# Binder design against a molybdopterin oxidoreductase domain-containing protein

The target was a molybdopterin oxidoreductase domain-containing protein from the PVC group.

Target sequence: MKRASYIRCEGPMPCFTDKPAPGLPPVWKVFPADHVNKPTGKIYEKPSWLEALLLMRRIARDRHMPFAAYAETRGTFRRYPPPLQW

Starting binder: GLESLEITFEKAKQISKDIKERPIKLSDGREFYLRAIRDKKNPNKANIYLFKSGEKKPISITRGSFDELSSNNVMAIASKILDYVEQ

All structures and outcomes below were computed, and none was confirmed by experiment.

## The binder's periphery and first strand

The first candidate combined P23L, in the binder's third strand, with N73Q, in its helix. Neither original residue had a steady contact with the target. Judged against the starting design, the variant's predicted hold was much firmer, and it became the running best. The new side chains also made no steady contact, but the pose shifted: binder L5 and I7 settled against target L50, and L5 formed a backbone hydrogen bond to target S48. The benefit was probably indirect and could not be assigned to either substitution.

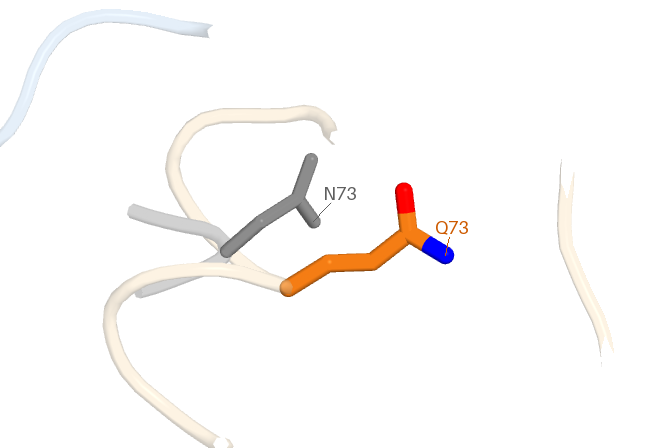
N73Q, with no target residue near enough to draw; close-ups show old side chains in gray, new ones in orange and target residues in blue. Here and below, any dashes link polar atoms that lie close in one sampled model; only those that persist from model to model count as bonds in the text.

Next came I7T and E21P. Binder I7 had rested on target W49 and L50, while E21 only grazed target W86. With this pair, the modelled binder held the target far less firmly, and both were dropped. Neither new residue kept a steady contact, and the pose moved, taking binder L5 off the target. A small polar threonine probably suited the hydrophobic patch poorly, though proline may also have disturbed the third strand.

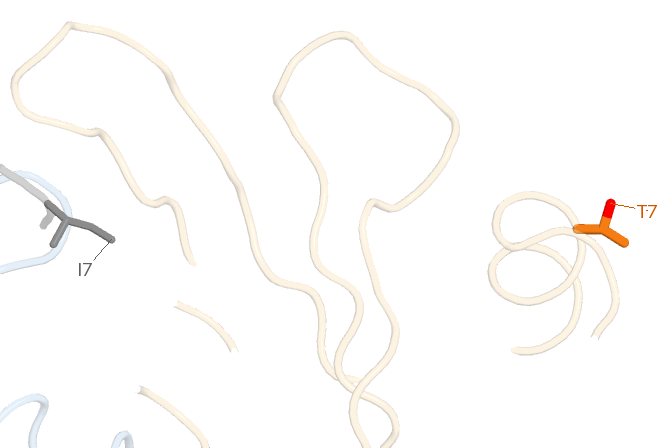
I7T, with the old binder laid onto the new pose and no target residue near enough to draw.

## The target's tail and the W49 patch

R22A was paired with the loop substitution D67E. Binder R22 had lain against target L84 and hydrogen-bonded to the backbone of target Q85; D67 had shared a backbone hydrogen bond with target W86. Introducing them sharply decreased predicted affinity, so the running best stood. A22 touched only W86, and E67 merely brushed Q85 and W86. Losing two hydrogen bonds at these positions plausibly loosened the target's C-terminal tail.

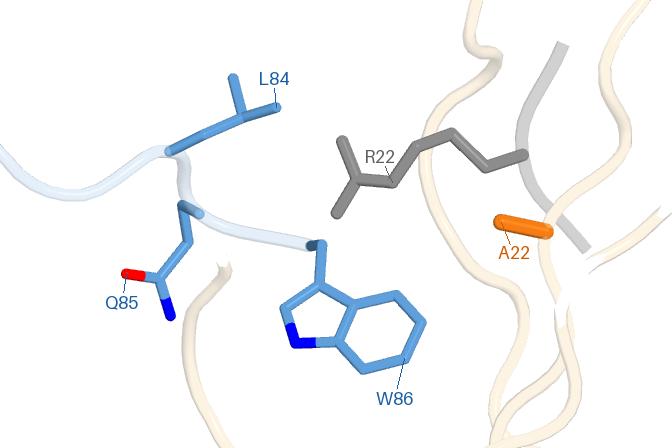
R22A beside target L84, Q85 and W86.

I7Y and A12H replaced the isoleucine contacting target W49 and L50 and a loop alanine contacting target W86. Swapping them in left a weaker predicted binder, which was set aside. H12 kept the W86 contact and added a hydrogen bond to its backbone, but Y7 reached only W49, and binder S65 lost its own bond to W86. The larger rings may have displaced more than they contributed.

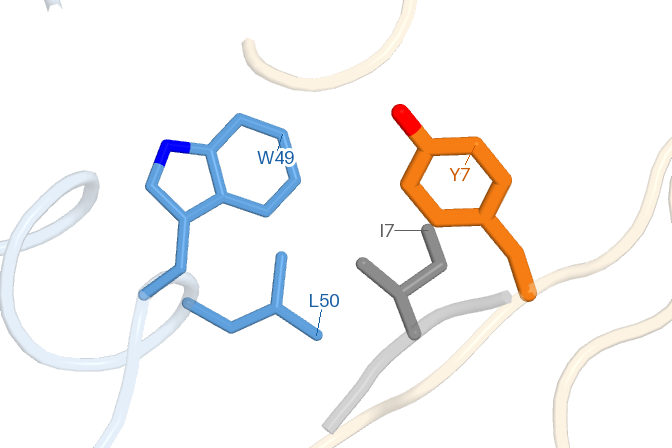
I7Y beside target W49 and L50.

F9W, R22N and A36L changed three binder strand residues around the tail. F9 had touched target L84, R22 had held L84 and Q85, and A36 had touched W86. Computed binding strength seemed far lower than for the running best, and none was kept. The variant could not be placed reliably on the target, so no contacts could be read. Added bulk around the tail and loss of the arginine's reach were both possible causes.

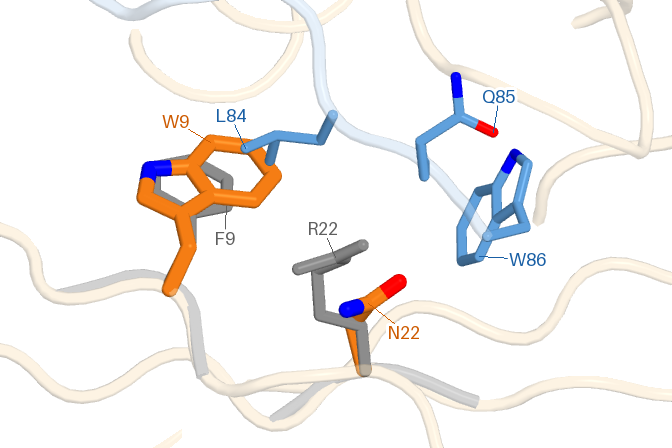
F9W and R22N, with the variant laid onto the earlier pose beside target L84, Q85 and W86.

## The binder's helix and the loop before it

D67L was tried with S79N. Binder D67 had bonded backbone to backbone with target W86, and S79, in the helix, had made a backbone hydrogen bond to target R57. Predicted binding rose, and this candidate became the running best. L67 preserved its backbone bond, which needed no particular side chain. N79 kept the existing bond to R57 and added another, as suits an amide that can accept a hydrogen bond from arginine. That was a plausible source of the gain, though the substitutions were never separated.

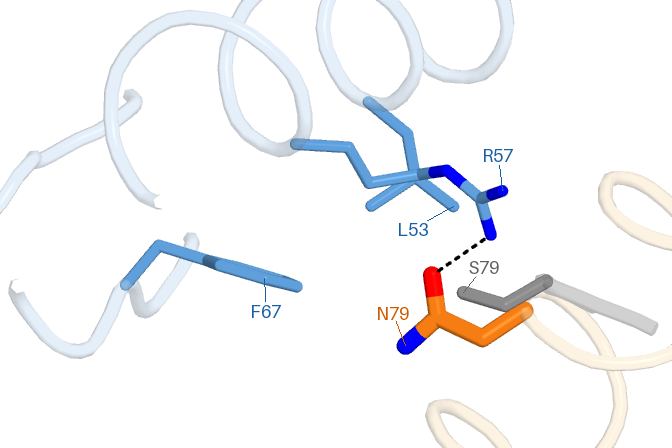
S79N beside target L53, R57 and F67.

K20Y and E68L altered two polar binder residues. K20 had lain along target W86 and hydrogen-bonded to its backbone, while E68 had both touched and hydrogen-bonded to target Q85. Judged against the running best, the variant's modelled hold was much looser, and it was discarded. Y20 still touched W86 without the bond, and L68 only skimmed the tail. Greater hydrophobicity apparently did not make up for the lost polar contacts.

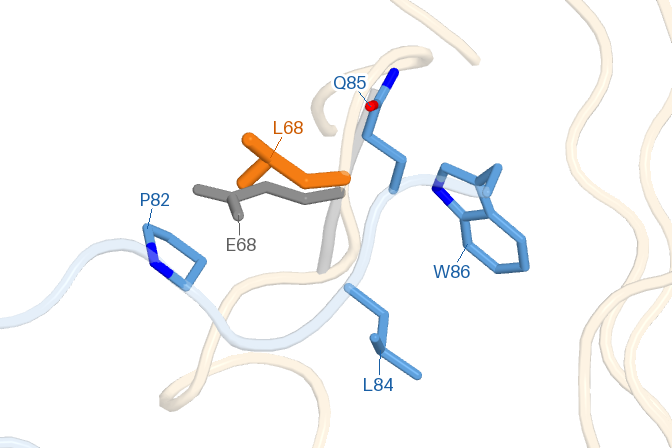
E68L beside target P82, L84, Q85 and W86, with the old binder laid onto the new pose.

## The binder's N-terminal segment and its grip on the tail

I7V and K20R were chemically conservative. Binder I7 had covered target W49 and L50, and K20 had supplied both contact and a hydrogen bond to target W86. With them, the binder was predicted to hold the target far less firmly, and neither was retained. No dependable complex emerged to explain this. Valine's shorter reach or arginine's broader tip may have mattered.

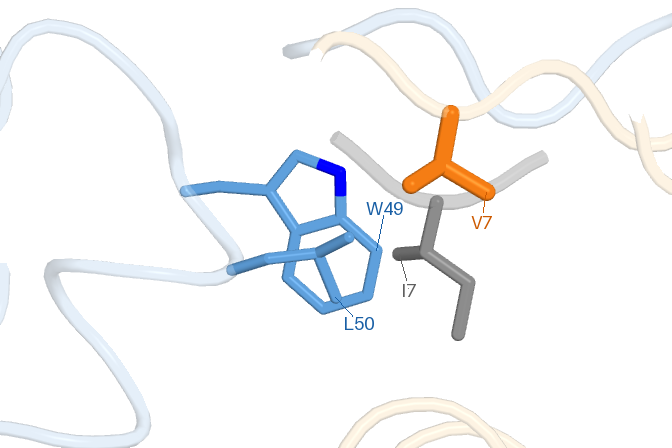
I7V beside target W49 and L50.

S4T and S71E replaced two binder serines. S4, in the N-terminal loop, had sat against target P47 and E51; S71, at the start of the helix, had hydrogen-bonded to the backbone of target P81. Introducing the pair greatly decreased computed affinity, leaving the running best unchanged. The binding arrangement became too uncertain to interpret. Glutamate normally cannot donate a hydrogen bond as serine does, which offered one possible reason.

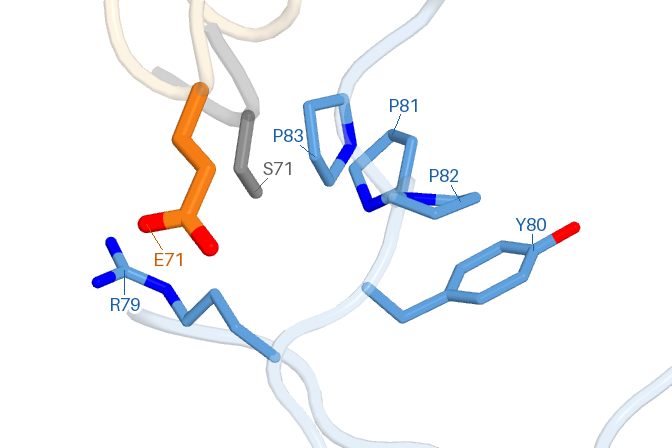
S71E, with the variant laid onto the earlier pose beside target R79, Y80, P81, P82 and P83.

L67Y and L69E lay in the binder loop running alongside the tail. L67 had paired its backbone with target W86; L69 had paired with target L84 and leaned on W86. Swapping them in gave a much weaker binder in the prediction, and both were rejected. The new residues kept those contacts, although binder S65 and L5 lost backbone hydrogen bonds to the target. The local contacts did not explain the drop; a charge beside the tryptophan ring may have been costly.

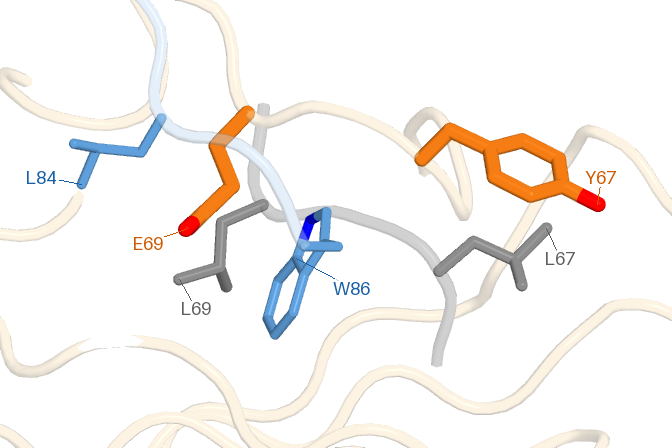
L69E and L67Y beside target L84 and W86.

S4D and E6F followed. Binder S4 had contacted target P47 and E51, whereas E6, in the first strand, had only brushed target S48 and L50. Predicted binding strength seemed far below that of the running best, which stayed in place. No trustworthy pose was obtained. Aspartate might have been repelled by E51, but the earlier loss involving a neutral threonine here cautioned against blaming charge alone.

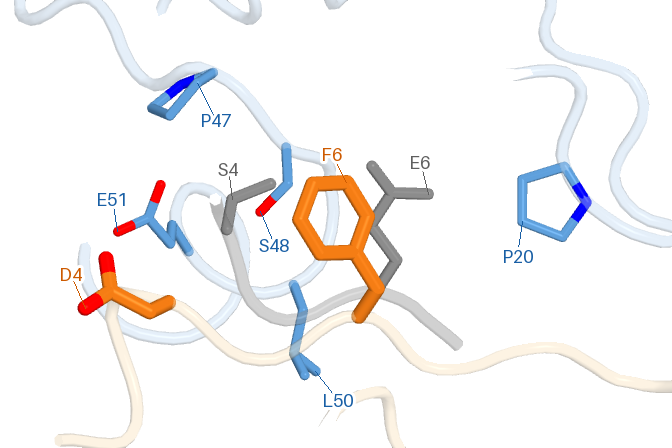
E6F and S4D beside target P20, P47, S48, L50 and E51.

## The face of the target's helix

E10N was tried with D83W. Binder E10, in a loop, had made only glancing contact with target D18, while D83, in the helix, had formed a salt bridge with target R57. Modelled binding dropped steeply, and the pair was dropped too. N10 had no steady partner, and W83 lay against target L54. Binder N79 also lost its backbone bond to R57. The new hydrophobic contact seemed a poor exchange for an acid facing an arginine.

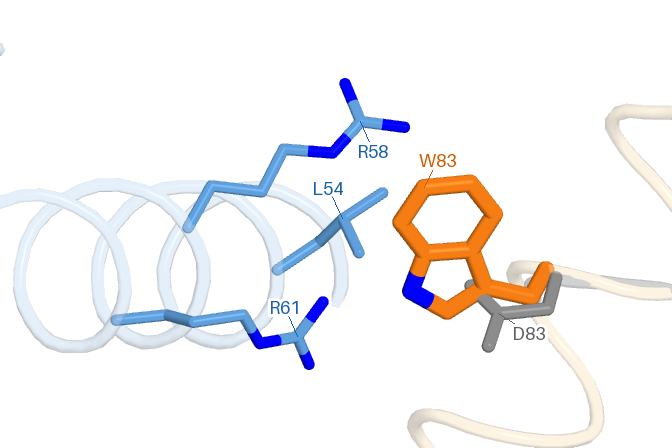
D83W beside target L54, R58 and R61, with the old binder laid onto the new pose.

A12V and L82W enlarged two nonpolar binder residues. A12 had touched target W86, and L82 had nestled among target L50, L53, L54 and R57. Judged against the running best, the predicted hold was far looser, so neither went forward. The complex could not be modelled with confidence. Crowding was a reasonable guess, since leucine already fitted among several neighbours and histidine at position 12 had also accompanied a loss.

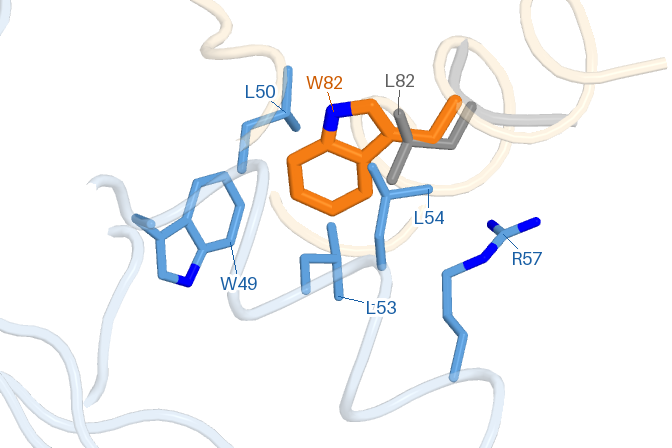
L82W, with the variant laid onto the earlier pose beside target W49, L50, L53, L54 and R57.

L34V, I61K and A78L came together. Binder L34, in the fourth strand, had touched target W86; I61, in the sixth, had no steady contact; and A78, in the helix, had touched target W49. With these, the modelled binder held the target more firmly and became the running best. V34 still met W86, K61 stayed clear, and L78 reached target L53. Binder R22 gained contact with W86 and L2 with target L54, while L5 let go. Leucine may have filled the space between the helices better, but its share of the gain was unknown.

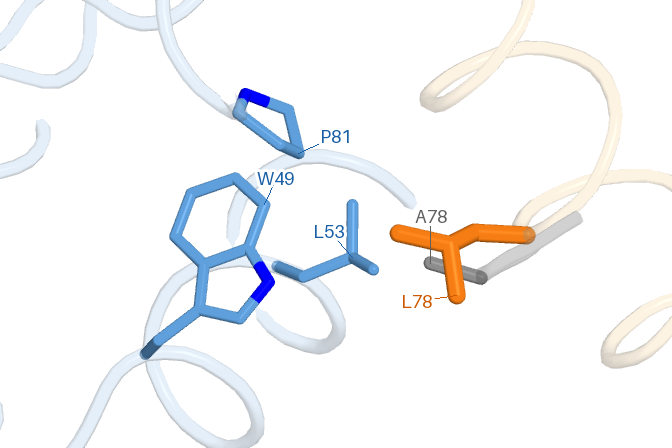
A78L beside target W49, L53 and P81.

## The ends of the binder's helix and the tail

S71P and N79D replaced binder residues that had hydrogen-bonded to the backbone of target P81 and to target R57, respectively. Introducing them strongly decreased predicted affinity, and the running best was retained. P71 rested against target R79 and P83 without the hydrogen bond, while D79 formed salt bridges with target R57 and R61 and touched target F67. Those attractive charges did not rescue the variant. As with S71E, losing the serine hydroxyl may have been the cost.

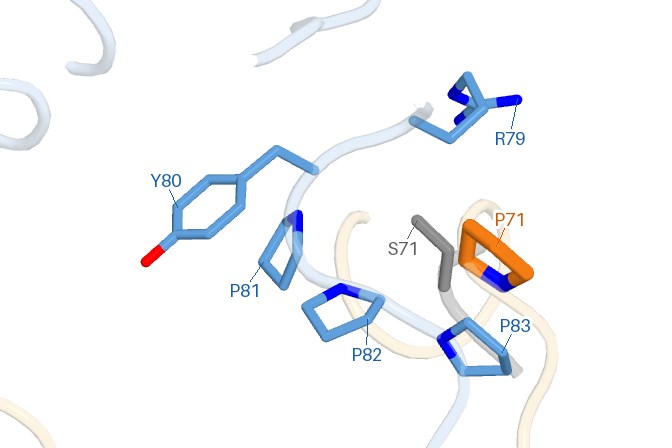
S71P beside target R79, Y80, P81, P82 and P83.

L2S, L69P and S70D all fell in binder loops. L2 had touched target L54, L69 had bonded to the backbone of target L84 and contacted W86, and S70 had grazed target P83. Swapping them in left a far weaker predicted binder, which was not kept. S2 lost its contact, P69 kept the backbone bond and lay against L84 and W86, and D70 remained marginal. Binder A36 also parted from W86. Lost hydrophobic contact or a stiffened loop could have contributed.

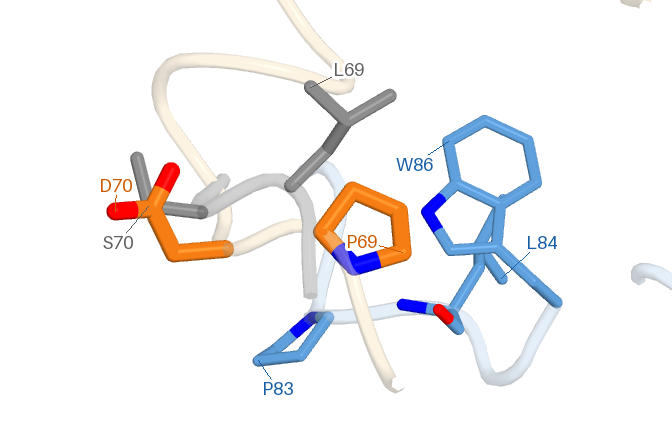
L69P and S70D beside target P83, L84 and W86.

E21A, R22F and E86D spanned the binder's third strand and helix. E21 had skimmed target W86, R22 had contacted target L84 and W86 and bonded to the Q85 backbone, and E86 had formed salt bridges with target R57 and R61. Computed binding strength seemed much lower than for the running best, and all were discarded. F22 kept the nonpolar contacts but not the bond, while A21 and D86 had no steady partner. Aspartate was probably too short for the arginines, and phenylalanine could do only part of R22's job.

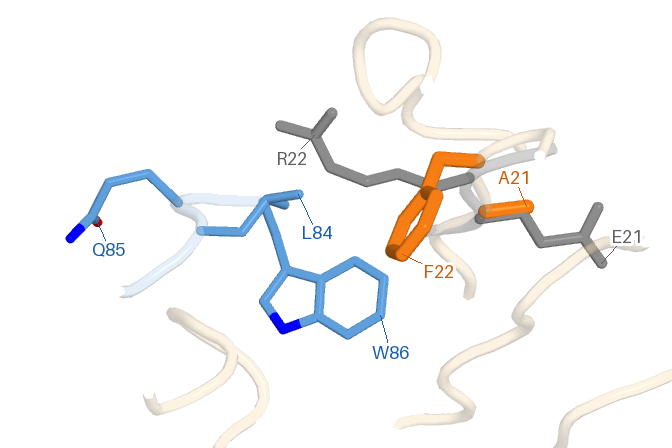
R22F and E21A beside target L84, Q85 and W86.

## What the target wants

The best design overall carried P23L, L34V, I61K, D67L, N73Q, A78L and S79N. It was predicted to bind far better than the start, with a confidently modelled interface.

Final binder: GLESLEITFEKAKQISKDIKERLIKLSDGREFYVRAIRDKKNPNKANIYLFKSGEKKPISKTRGSFLELSSNQVMAILNKILDYVEQ

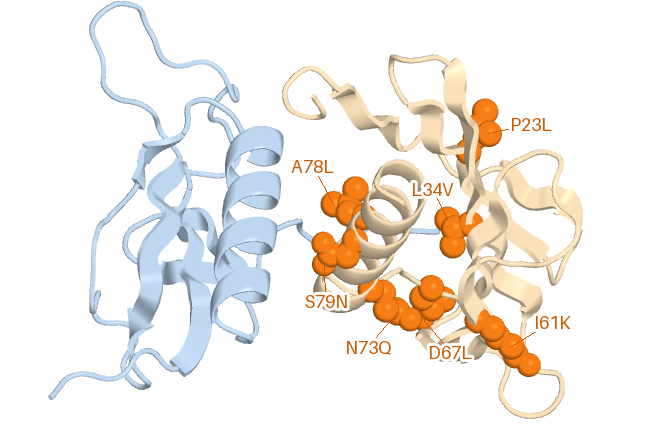
The final complex, with the target in pale blue, the binder in pale orange and side chains that differ from the start as orange spheres.

At the target's L84–W86 tail, the predictions favored a nonpolar cradle edged with hydrogen bonds. Binder F9 met L84, while A12, V34, A36 and L69 surrounded W86, and the backbone at binder positions 67 and 69 paired with the tail. Long polar side chains at K20, R22 and E68, and the small hydroxyl of S71 by target P81, appeared worth preserving.

Along the target's helix, the predictions favored medium-sized hydrophobic residues, with binder M75, L78 and L82 covering target W49, L53 and L54. Target R57 and R61 were matched by an amide at binder position 79 and acids at 83 and 86, the latter with glutamate's reach.

The changes to avoid, by these predictions, were extra bulk around W86 or at binder position 82, loss of the polar contacts to the tail or the arginines, and replacement of binder S4 or I7. Because substitutions always came in groups, each of these single-position preferences remained an inference.